The target is a bacterial flavin reductase like domain-containing protein.

Target sequence: MHKTIEPKIFYFGTPVVLISTLNENGTPNLAPMSSAWWLNQSCMLGMSENSQTVTNLIRERECVLNLPSAALVCSVDKLALTTGKRHILEEKRNMGYEYVEDKFNRANLTAGFAQLVKAPVVNECLVQLEAIVKNIHSFDEPSAIKAIEMKIIKTHIDESILVKGKKNYIDPEKWKPLIMNFCDFFSLGGKIHPSRLAKPFISQYDND

Starting antibody Fv, numbered sequentially along each chain: VH: QVQLQQSGAELVKPGASVKLSCKASGYTFDDYWMNWVRQRPEQGLEWIGWIFPNNGETQYNEKFKGKATLTTDTSSSTAYMQLSRLTSEDSAVYFCARNLASSAFDYWGQGTLVTVSA VL: DIVMTQSPATLSVTPGDRVSLSCRASQSSRKYLHWYQQKSHESPRLLIKYDSRLESGIPSRFSGSGSGSDFTLSINSVEPEDVGVYYCQNNKGLRVTFGAGTKLELK

Folding the sequences together gives this model.
């Protein structure tokens, strides 16, 4: 029996992304989010224009999109209600946000060098995606939300989650993403069915 | 394997225009910014501007606004710079060079000599 | 735009010398400072990016240091093939400026 409701949040099982960017003074910033979707070699991010991450993306035009495994949930949660902006809007302060200068230290995570961009990778993330900003769009006006179009230019995958003997294929039984499901963090359950919708794309990658 | 191949030397008269090309190969052209740099005889390097082929966005050194116009043809992976109303002060070697946003210029073209002479 | 001041303008050296080239930015520029070498009749070549990261294929005798607004390119044992002009570059704010260059020549 369906009921009509007015939910405050629309996260119905979305992967968590840790976005690393550089501040103007060359120090790193790190922020979690789940408002991301992927198509081809592109990613669309939905983020508040008031965030340090968006400020850095507008200025630097690059980032690393790090995907945490479920095992990193404690580190990800340590970043909750933190901002890299020294000046905190009253709305955010009322929500309990605090300024944190060293987000990597706060999360007990380590920064590493990316190959192409100057923003760091998160060493503990098994998936690290170097990306550039293609376009920035206003989203859902008059809200202070930006839709940020990213192009993935380099993909780093930890070998522990690759399919043995296949160059470009992640093993979906080994990759255990951290999931935001409504208001809580989840891991994936087990595989329940192969996907016939994915068959054409799998055949393309098998030729590598 | 990344290569930026620039067009050949130009000899032009004062007041004319010239269009220089920079053909890229060995990488995804749309993902990188293309910069142009002037070097007059016995002089240093002067940044002219960049173009981002993905969306056509440009930025110019104020000194070259109205002098230089940057365009691209993504189907041929070629960047262009048009120089207008040439004077003898525009006689120089012109380089193209790529980067990622604020990163360093990792690959440069070989340069194109432009000589403006009556 | 950020003004880049290089010194000295010319540096005369003997092979084997340890040399340092200075570059000063008019604003704090950490992670925006790059170094290039240009030999006679050639295109510039990237040596150092992001203040101090050595570009692949560049000899280890080259190093970059500094932070804030003062940067140094060092060559710990000059070779004859190092003759040329060295430029620092700042690209903070996606706007590019070069220093005037330091000419390295043999005595």
């Amino acid at each position: 029996m369906h009921k009509t409701i007015e939910p405050k949040i629309f996260y119905f099982g979305t992967p968590v992304v840790l976005i690393s960017t550089l501040n103007e003074n060359g120090t790193p910033n790190l922020a979690p989010m789940s408002s991301a979707w992927w198509l081809n070699q592109s990613c669309m991010l939905g983020m508040s224009e008031n965030s340090q991450t968006v400020t850095n993306l507008i200025r630097e035009r690059e980032c690393v999109l790090n995907l945490p495994s479920a095992a990193l949930v404690c580190s990800v949660d340590k970043l909750a209600l933190t901002t890299g902006k020294r000046h905190i809007l009253e709305e955010k302060r009322n929500m309990g946000y605090e300024y944190v200068e060293d987000k990597f230290n706060r999360a007990n995570l380590t920064a590493g060098f990316a190959q192409l961009v100057k923003a760091p990778v998160v060493n503990e993330c098994l998936v690290q995606l170097e990306a550039i900003v293609k376009n920035i769009h206003s989203f859902d006006e008059p809200s202070a939300i930006k839709a940020i179009e990213m192009k993935i230019i380099k993909t780093h995958i930890d070998e522990s989650i690759l399919v043995k003997g296949k160059k470009n294929y992640i093993d979906p039984e080994k990759w255990k993403p951290l999931i935001m499901n409504f208001c809580d963090f989840f891991s994936l359950g087990g595989k329940i069915h192969p996907s016939r919708l994915a068959k054409p794309f799998i055949s393309q990658y098998d030729n590598d | 394997q990344v290569q930026l191949q620039q067009s050949g030397a130009e000899l032009v008269k004062p007041g004319a225009s010239v269009k220089l090309s920079c053909k890229a190969s060995g990488y995804t052209f749309d993902d990188y910014w293309m910069n142009w740099v002037r070097q007059r005889p016995e002089q240093g390097l002067e940044w002219i501007g960049w173009i981002f082929p993905n969306n056509g966005e440009t930025q110019y050194n104020e000194k070259f606004k109205g002098k230089a116009t940057l365009t691209t043809d993504t189907s041929s992976s070629t960047a262009y710079m048009q120089l207008s109303r040439l004077t003898s002060e525009d006689s120089a070697v012109y380089f193209c060079a790529r980067n990622l946003a604020s990163s360093a210029f990792d690959y440069w073209g070989q340069g194109t000599l432009v000589t403006v002479s009556a | 735009d950020i003004v880049m001041t290089q010194s000295p303008a010319t540096l005369s050296v003997t092979p084997g010398d340890r040399v340092s080239l200075s570059c000063r930015a008019s604003q704090s520029s950490r992670k925006y400072l790059h170094w290039y070498q240009q030999k006679s009749h050639e295109s510039p070549r990237l040596l150092i990016k992001y203040d101090s990261r050595l570009e692949s294929g560049i000899p280890s005798r080259f190093s970059g240091s500094g932070s804030g607004s003062d940067f140094t390119l060092s060559i710990n044992s000059v070779e004859p093939e190092d003759v040329g002009v060295y430029y620092c570059q700042n690209n903070k704010g996606l706007r590019v400026t070069f220093g005037a260059g330091t000419k390295l020549e043999l005595k």

All structures and effects described here are computed predictions, not measurements.

## Variant 1

Heavy Ala101 rests against target Arg61, while light Lys31 touches target Gly26 and hydrogen-bonds through its backbone to Lys118. What does heavy Ala101Leu/light Lys31Leu do?

Result: It ranks far worse than the starting template, with no reliable placement on the target. Leucine may crowd Arg61, but either change could be responsible.

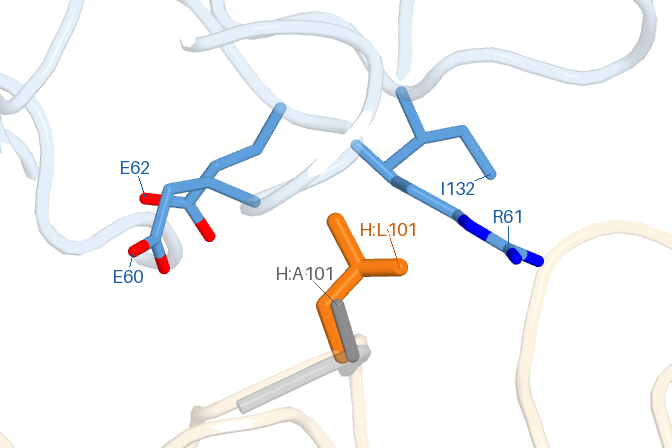
Heavy Ala101Leu near target Glu60, Arg61 and Glu62, with the old side chain gray, the new one orange and target residues blue. The close-ups each come from a single predicted structure, whose polar contacts are dashed; a bond that most other predictions lack is treated as absent in the text.

## Variant 2

Light Tyr32 lies against target Glu60 and hydrogen-bonds to it. How does light Tyr32Gly fare?

Result: The predicted loss is large, and the binding position becomes uncertain. Glycine offers neither ring nor hydroxyl, so Glu60 probably loses an important partner.

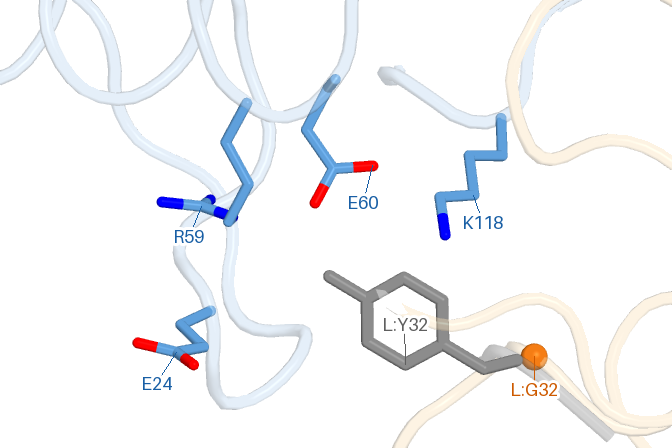
Light Tyr32Gly near target Arg59, Glu60 and Lys118.

## Variant 3

Light Arg30 only grazes target Asn25, Gly26 and Thr27. What follows from light Arg30Val?

Result: The change is predicted to be harmless, and the template stays. Valine settles against Asn25, while heavy Asn54 loses its hydrogen bond to target Lys134. Arginine's charge seems dispensable here.

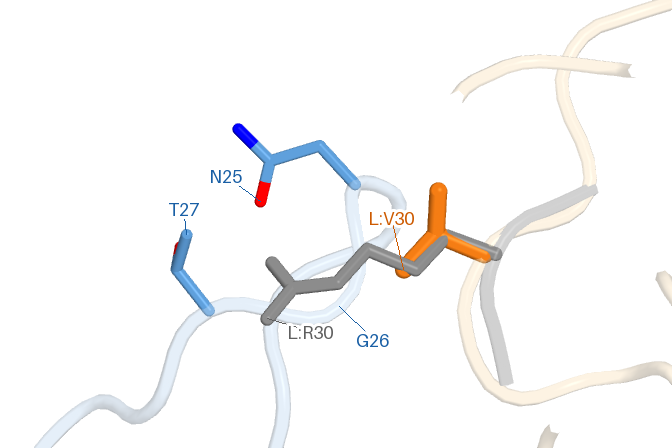
Light Arg30Val beside target Asn25, Gly26 and Thr27.

## Variant 4

Heavy Glu57 forms a salt bridge with target Arg61, which light Leu94 also contacts. What about heavy Glu57Gln/light Leu94Glu?

Result: It is predicted to bind far worse, with no dependable arrangement of the complex. Arg61 loses both its charge partner and a nonpolar neighbor, and the relocated acid evidently does not compensate.

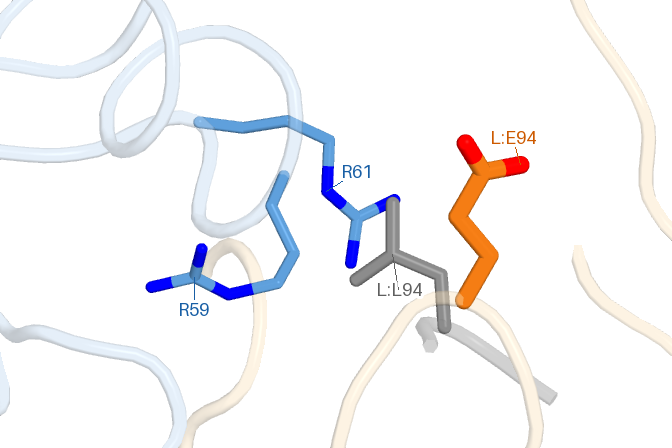
Light Leu94Glu near target Arg59 and Arg61.

## Variant 5

Heavy Ser102 hydrogen-bonds to target Glu60 and Lys118, and light Leu94 leans on target Arg61. How does heavy Ser102Arg/light Leu94Phe compare?

Result: The predicted effect is strongly negative, and no clear binding mode emerges. Both side chains grow, so crowding at either site is plausible.

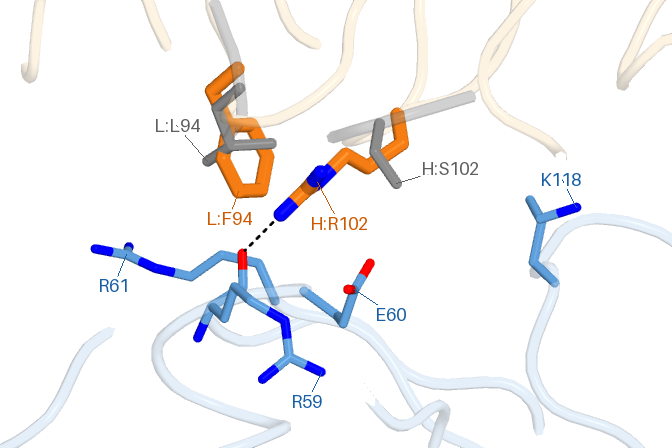
Heavy Ser102Arg/light Leu94Phe around target Glu60, Arg61 and Lys118.

## Variant 6

Heavy Tyr32 brushes target Leu116, while heavy Leu100 sits against target Leu116 and Ile153. What does heavy Tyr32Val/Leu100Arg bring?

Result: A large predicted loss, with no trustworthy docking position. Pushing a charge into a hydrophobic patch is a likely cause, though losing the tyrosine may contribute.

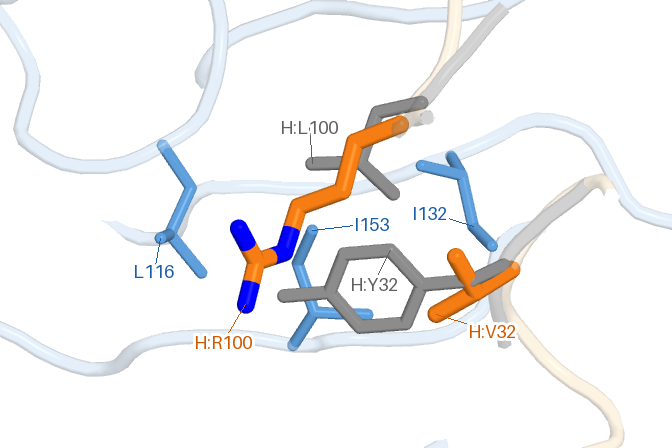
Heavy Tyr32Val/Leu100Arg, overlaid on the template's pose, near target Leu116, Ile132 and Ile153.

## Variant 7

Light Arg53 lies against target Phe113. What is the effect of light Arg53Ile?

Result: It is predicted to be very harmful, leaving the placement unresolved. Arginine can stack on an aromatic ring in a way isoleucine cannot, although this one contact hardly explains so large a drop.

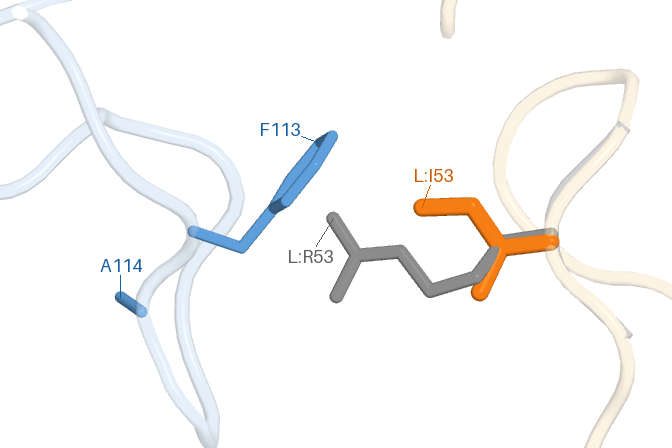
Light Arg53Ile beside target Phe113 and Ala114.

## Variant 8

Light Arg30 skims target Asn25 through Thr27, and light Leu94 contacts target Arg61. Where does light Arg30Gly/Leu94Tyr rank?

Result: Far worse, without a convincing pose. Position 30 tolerates valine, which casts suspicion on the bulky tyrosine, but glycine could also loosen its loop.

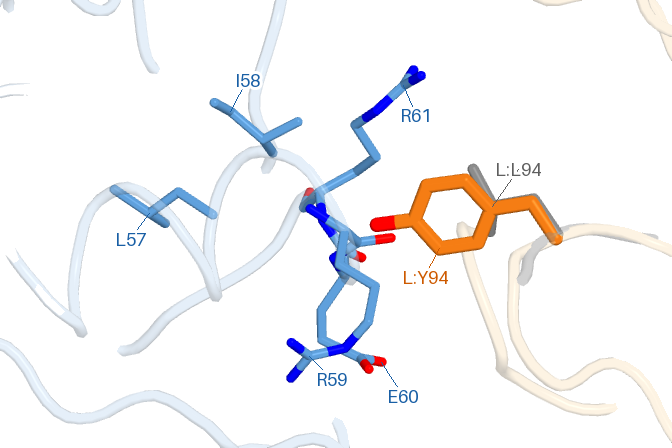
Light Leu94Tyr, overlaid on the template's pose, near target Arg59, Glu60 and Arg61.

## Variant 9

Heavy Asn55 hydrogen-bonds to the backbone of target Lys134. What happens with heavy Asn55Gln?

Result: The predicted effect is neutral, so the template stays. Glutamine reaches target Asn135, and heavy Asn54 moves its hydrogen bond there from Lys134. Heavy Phe52 shifts from target Ile132 to Lys134, which also gains a backbone hydrogen bond from heavy Asp30. These exchanges appear to cancel.

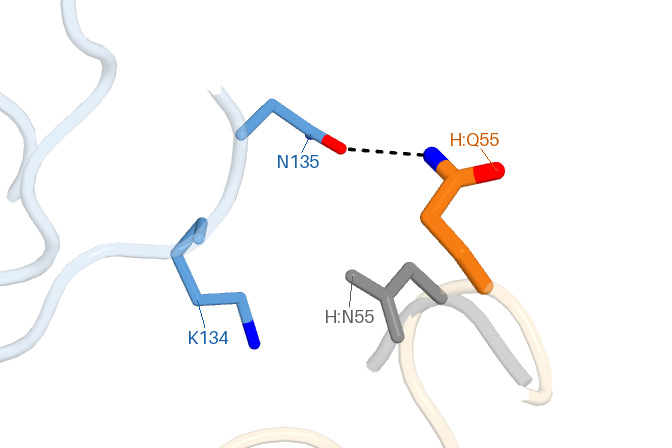
Heavy Asn55Gln beside target Lys134 and Asn135.

## Variant 10

Heavy Asn55 bonds to the target Lys134 backbone, and heavy Glu57 pairs with target Arg61. How does heavy Asn55Lys/Glu57Asp fare?

Result: It ranks worse. Lysine touches and hydrogen-bonds to target Asn135, and nearby contacts rearrange, but Asp57 makes no lasting contact. Aspartate is probably too short to hold Arg61, though the lysine may share the blame.

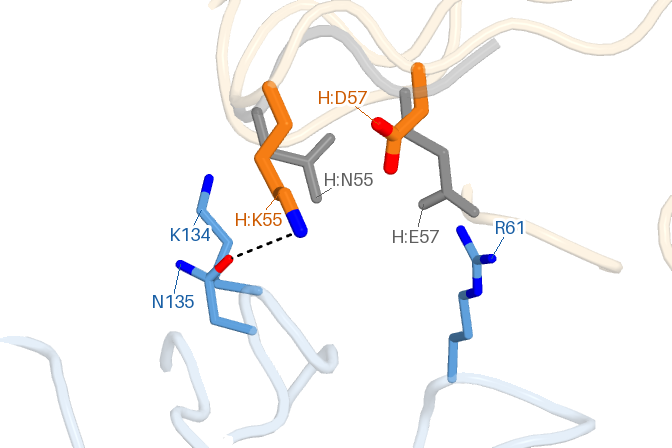
Heavy Asn55Lys/Glu57Asp near target Arg61, Lys134 and Asn135.

## Variant 11

Heavy Ser102 bonds to target Glu60 and Lys118, and light Tyr50 rests on that lysine. What does heavy Ser102Asp/light Tyr50Phe do?

Result: It is predicted to bind far worse, with no well-defined pose. Aspartate may be repelled by Glu60, but this pair cannot separate that effect from the loss of tyrosine's hydroxyl.

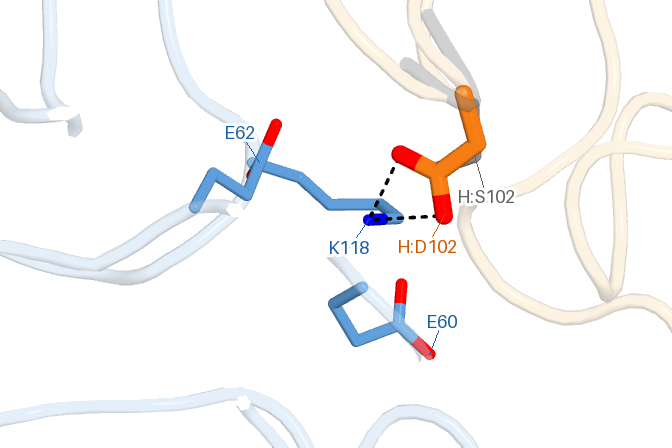
Heavy Ser102Asp near target Glu60, Glu62 and Lys118.

## Variant 12

Heavy Asp31 forms a salt bridge with target Lys151 and touches Ile153. What comes of heavy Asp31Ser?

Result: It ranks about level, and the template stays. Serine only skims the target, while small gains appear elsewhere, including a hydrogen bond from light Tyr50 to the target Leu116 backbone. The salt bridge seems expendable.

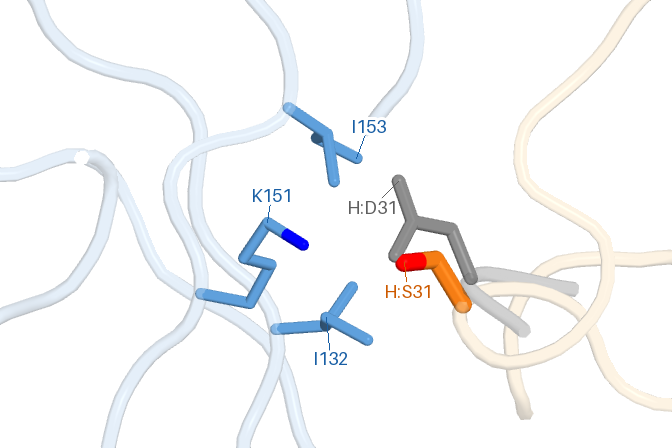
Heavy Asp31Ser near target Ile132, Lys151 and Ile153.

## Variant 13

Heavy Trp33 lies against target Arg61, and heavy Phe52 against target Ile132. How does heavy Trp33Tyr/Phe52Tyr compare?

Result: It ranks better and becomes the template. Tyr33 hydrogen-bonds to Arg61, while Tyr52 bonds to the target Val133 backbone and rests on Lys134. Heavy Asp30 and Asn54 gain backbone-mediated bonds with Lys134, and heavy Ser102 loses its bond to Lys118. The hydroxyls probably help by finding polar partners while keeping both positions aromatic, though neither is tested alone.

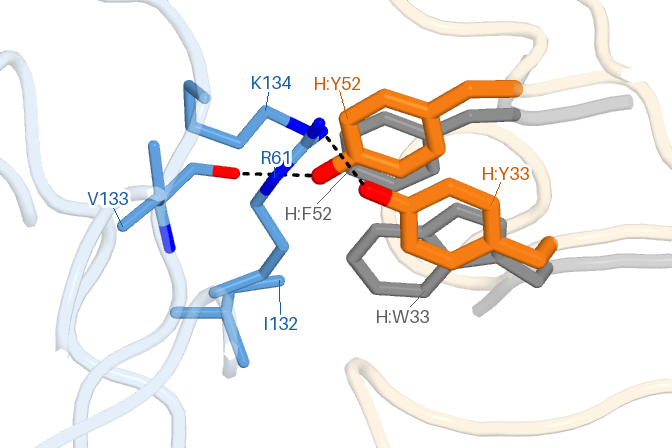
Heavy Trp33Tyr/Phe52Tyr among target Arg61, Ile132, Val133 and Lys134.

## Variant 14

Light Tyr50 rests on target Lys118. What does light Tyr50Phe do by itself?

Result: The change is predicted to be helpful and joins the template. Phenylalanine keeps the Lys118 contact, and light Arg30 now lies against target Gly26. The ring apparently suffices, although the contacts do not clearly explain the gain. This points to heavy Ser102Asp as the problem in variant 11, albeit on a different template.

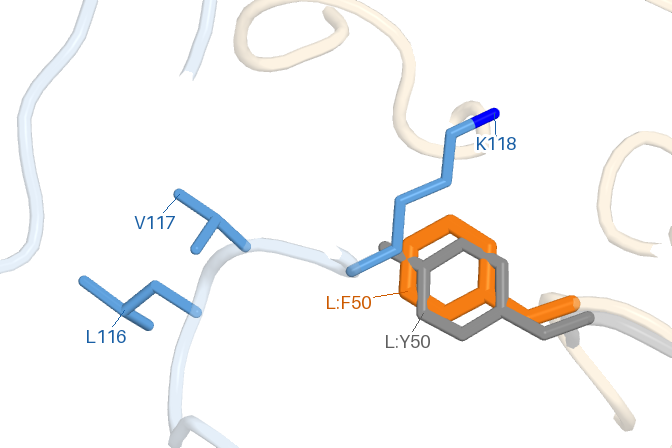
Light Tyr50Phe beside target Leu116, Val117 and Lys118.

## Variant 15

Heavy Asp31 now touches target Ile132 and forms salt bridges with Lys134 and Lys151. Heavy Asn54 lies against Lys134 and bonds to its backbone. What follows from heavy Asp31Asn/Asn54Tyr?

Result: A predicted gain, and both changes are carried forward. Asn31 keeps the Ile132 contact and hydrogen-bonds to Lys134, which now forms a salt bridge with heavy Asp30. Tyr54 lies across target Lys134 and Glu149 and hydrogen-bonds to the latter. Its longer reach may explain the gain, but the two changes are not separated.

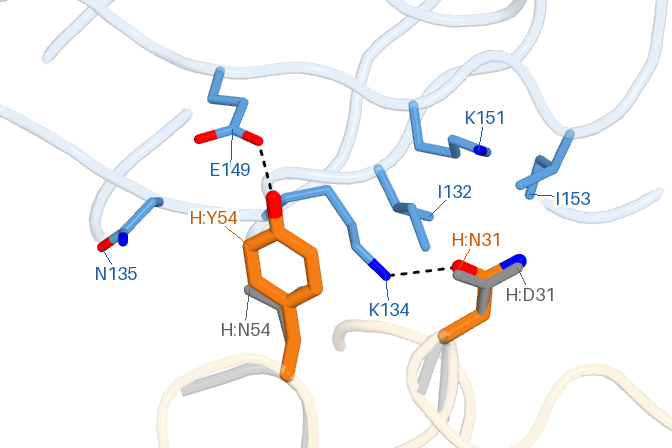
Heavy Asp31Asn/Asn54Tyr near target Ile132, Lys134, Glu149 and Lys151.

## What the predictions favor

The best design combines heavy Asp31Asn/Trp33Tyr/Phe52Tyr/Asn54Tyr with light Tyr50Phe. It ranks far better than the start, and its interface is modelled with confidence.

Final sequence: VH: QVQLQQSGAELVKPGASVKLSCKASGYTFDNYYMNWVRQRPEQGLEWIGWIYPYNGETQYNEKFKGKATLTTDTSSSTAYMQLSRLTSEDSAVYFCARNLASSAFDYWGQGTLVTVSA VL: DIVMTQSPATLSVTPGDRVSLSCRASQSSRKYLHWYQQKSHESPRLLIKFDSRLESGIPSRFSGSGSGSDFTLSINSVEPEDVGVYYCQNNKGLRVTFGAGTKLELK

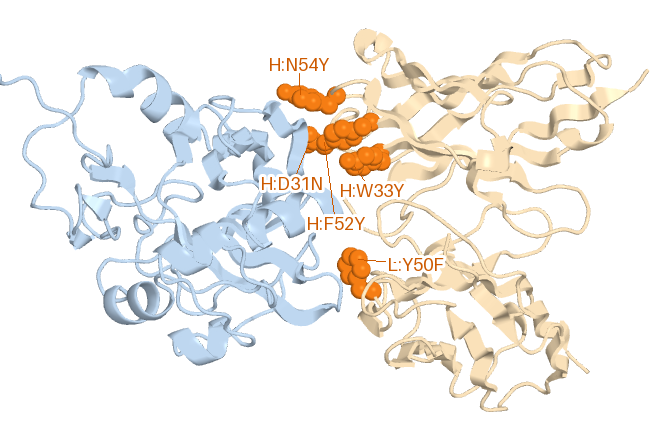
The whole final complex, with the target pale blue, the binder pale orange and side chains that differ from the start as orange spheres.

Around target Glu60 and Arg61, the predictions favor tyrosine at light 32 and heavy 33, a full-length glutamate at heavy 57, small residues at heavy 101 and 102, and leucine at light 94. Along target Val133, Lys134 and Glu149, they favor tyrosines at heavy 52 and 54, which both pack and hydrogen-bond, with heavy Asp30 supplying a countercharge to Lys134.

Target Ile132 and Ile153 suit a hydrophobic heavy Leu100, and target Lys118 suits a plain aromatic ring at light 50. Light Arg53 is worth keeping even though its Phe113 contact is absent from the final model. Light 30, heavy 31 and heavy 55 each accept some variation.

The predictions discourage stripping light Tyr32 of its side chain. On evidence from paired changes only, they also discourage shortening or neutralizing heavy Glu57, adding bulk or charge at heavy 100 to 102, and placing an acid or aromatic ring at light 94.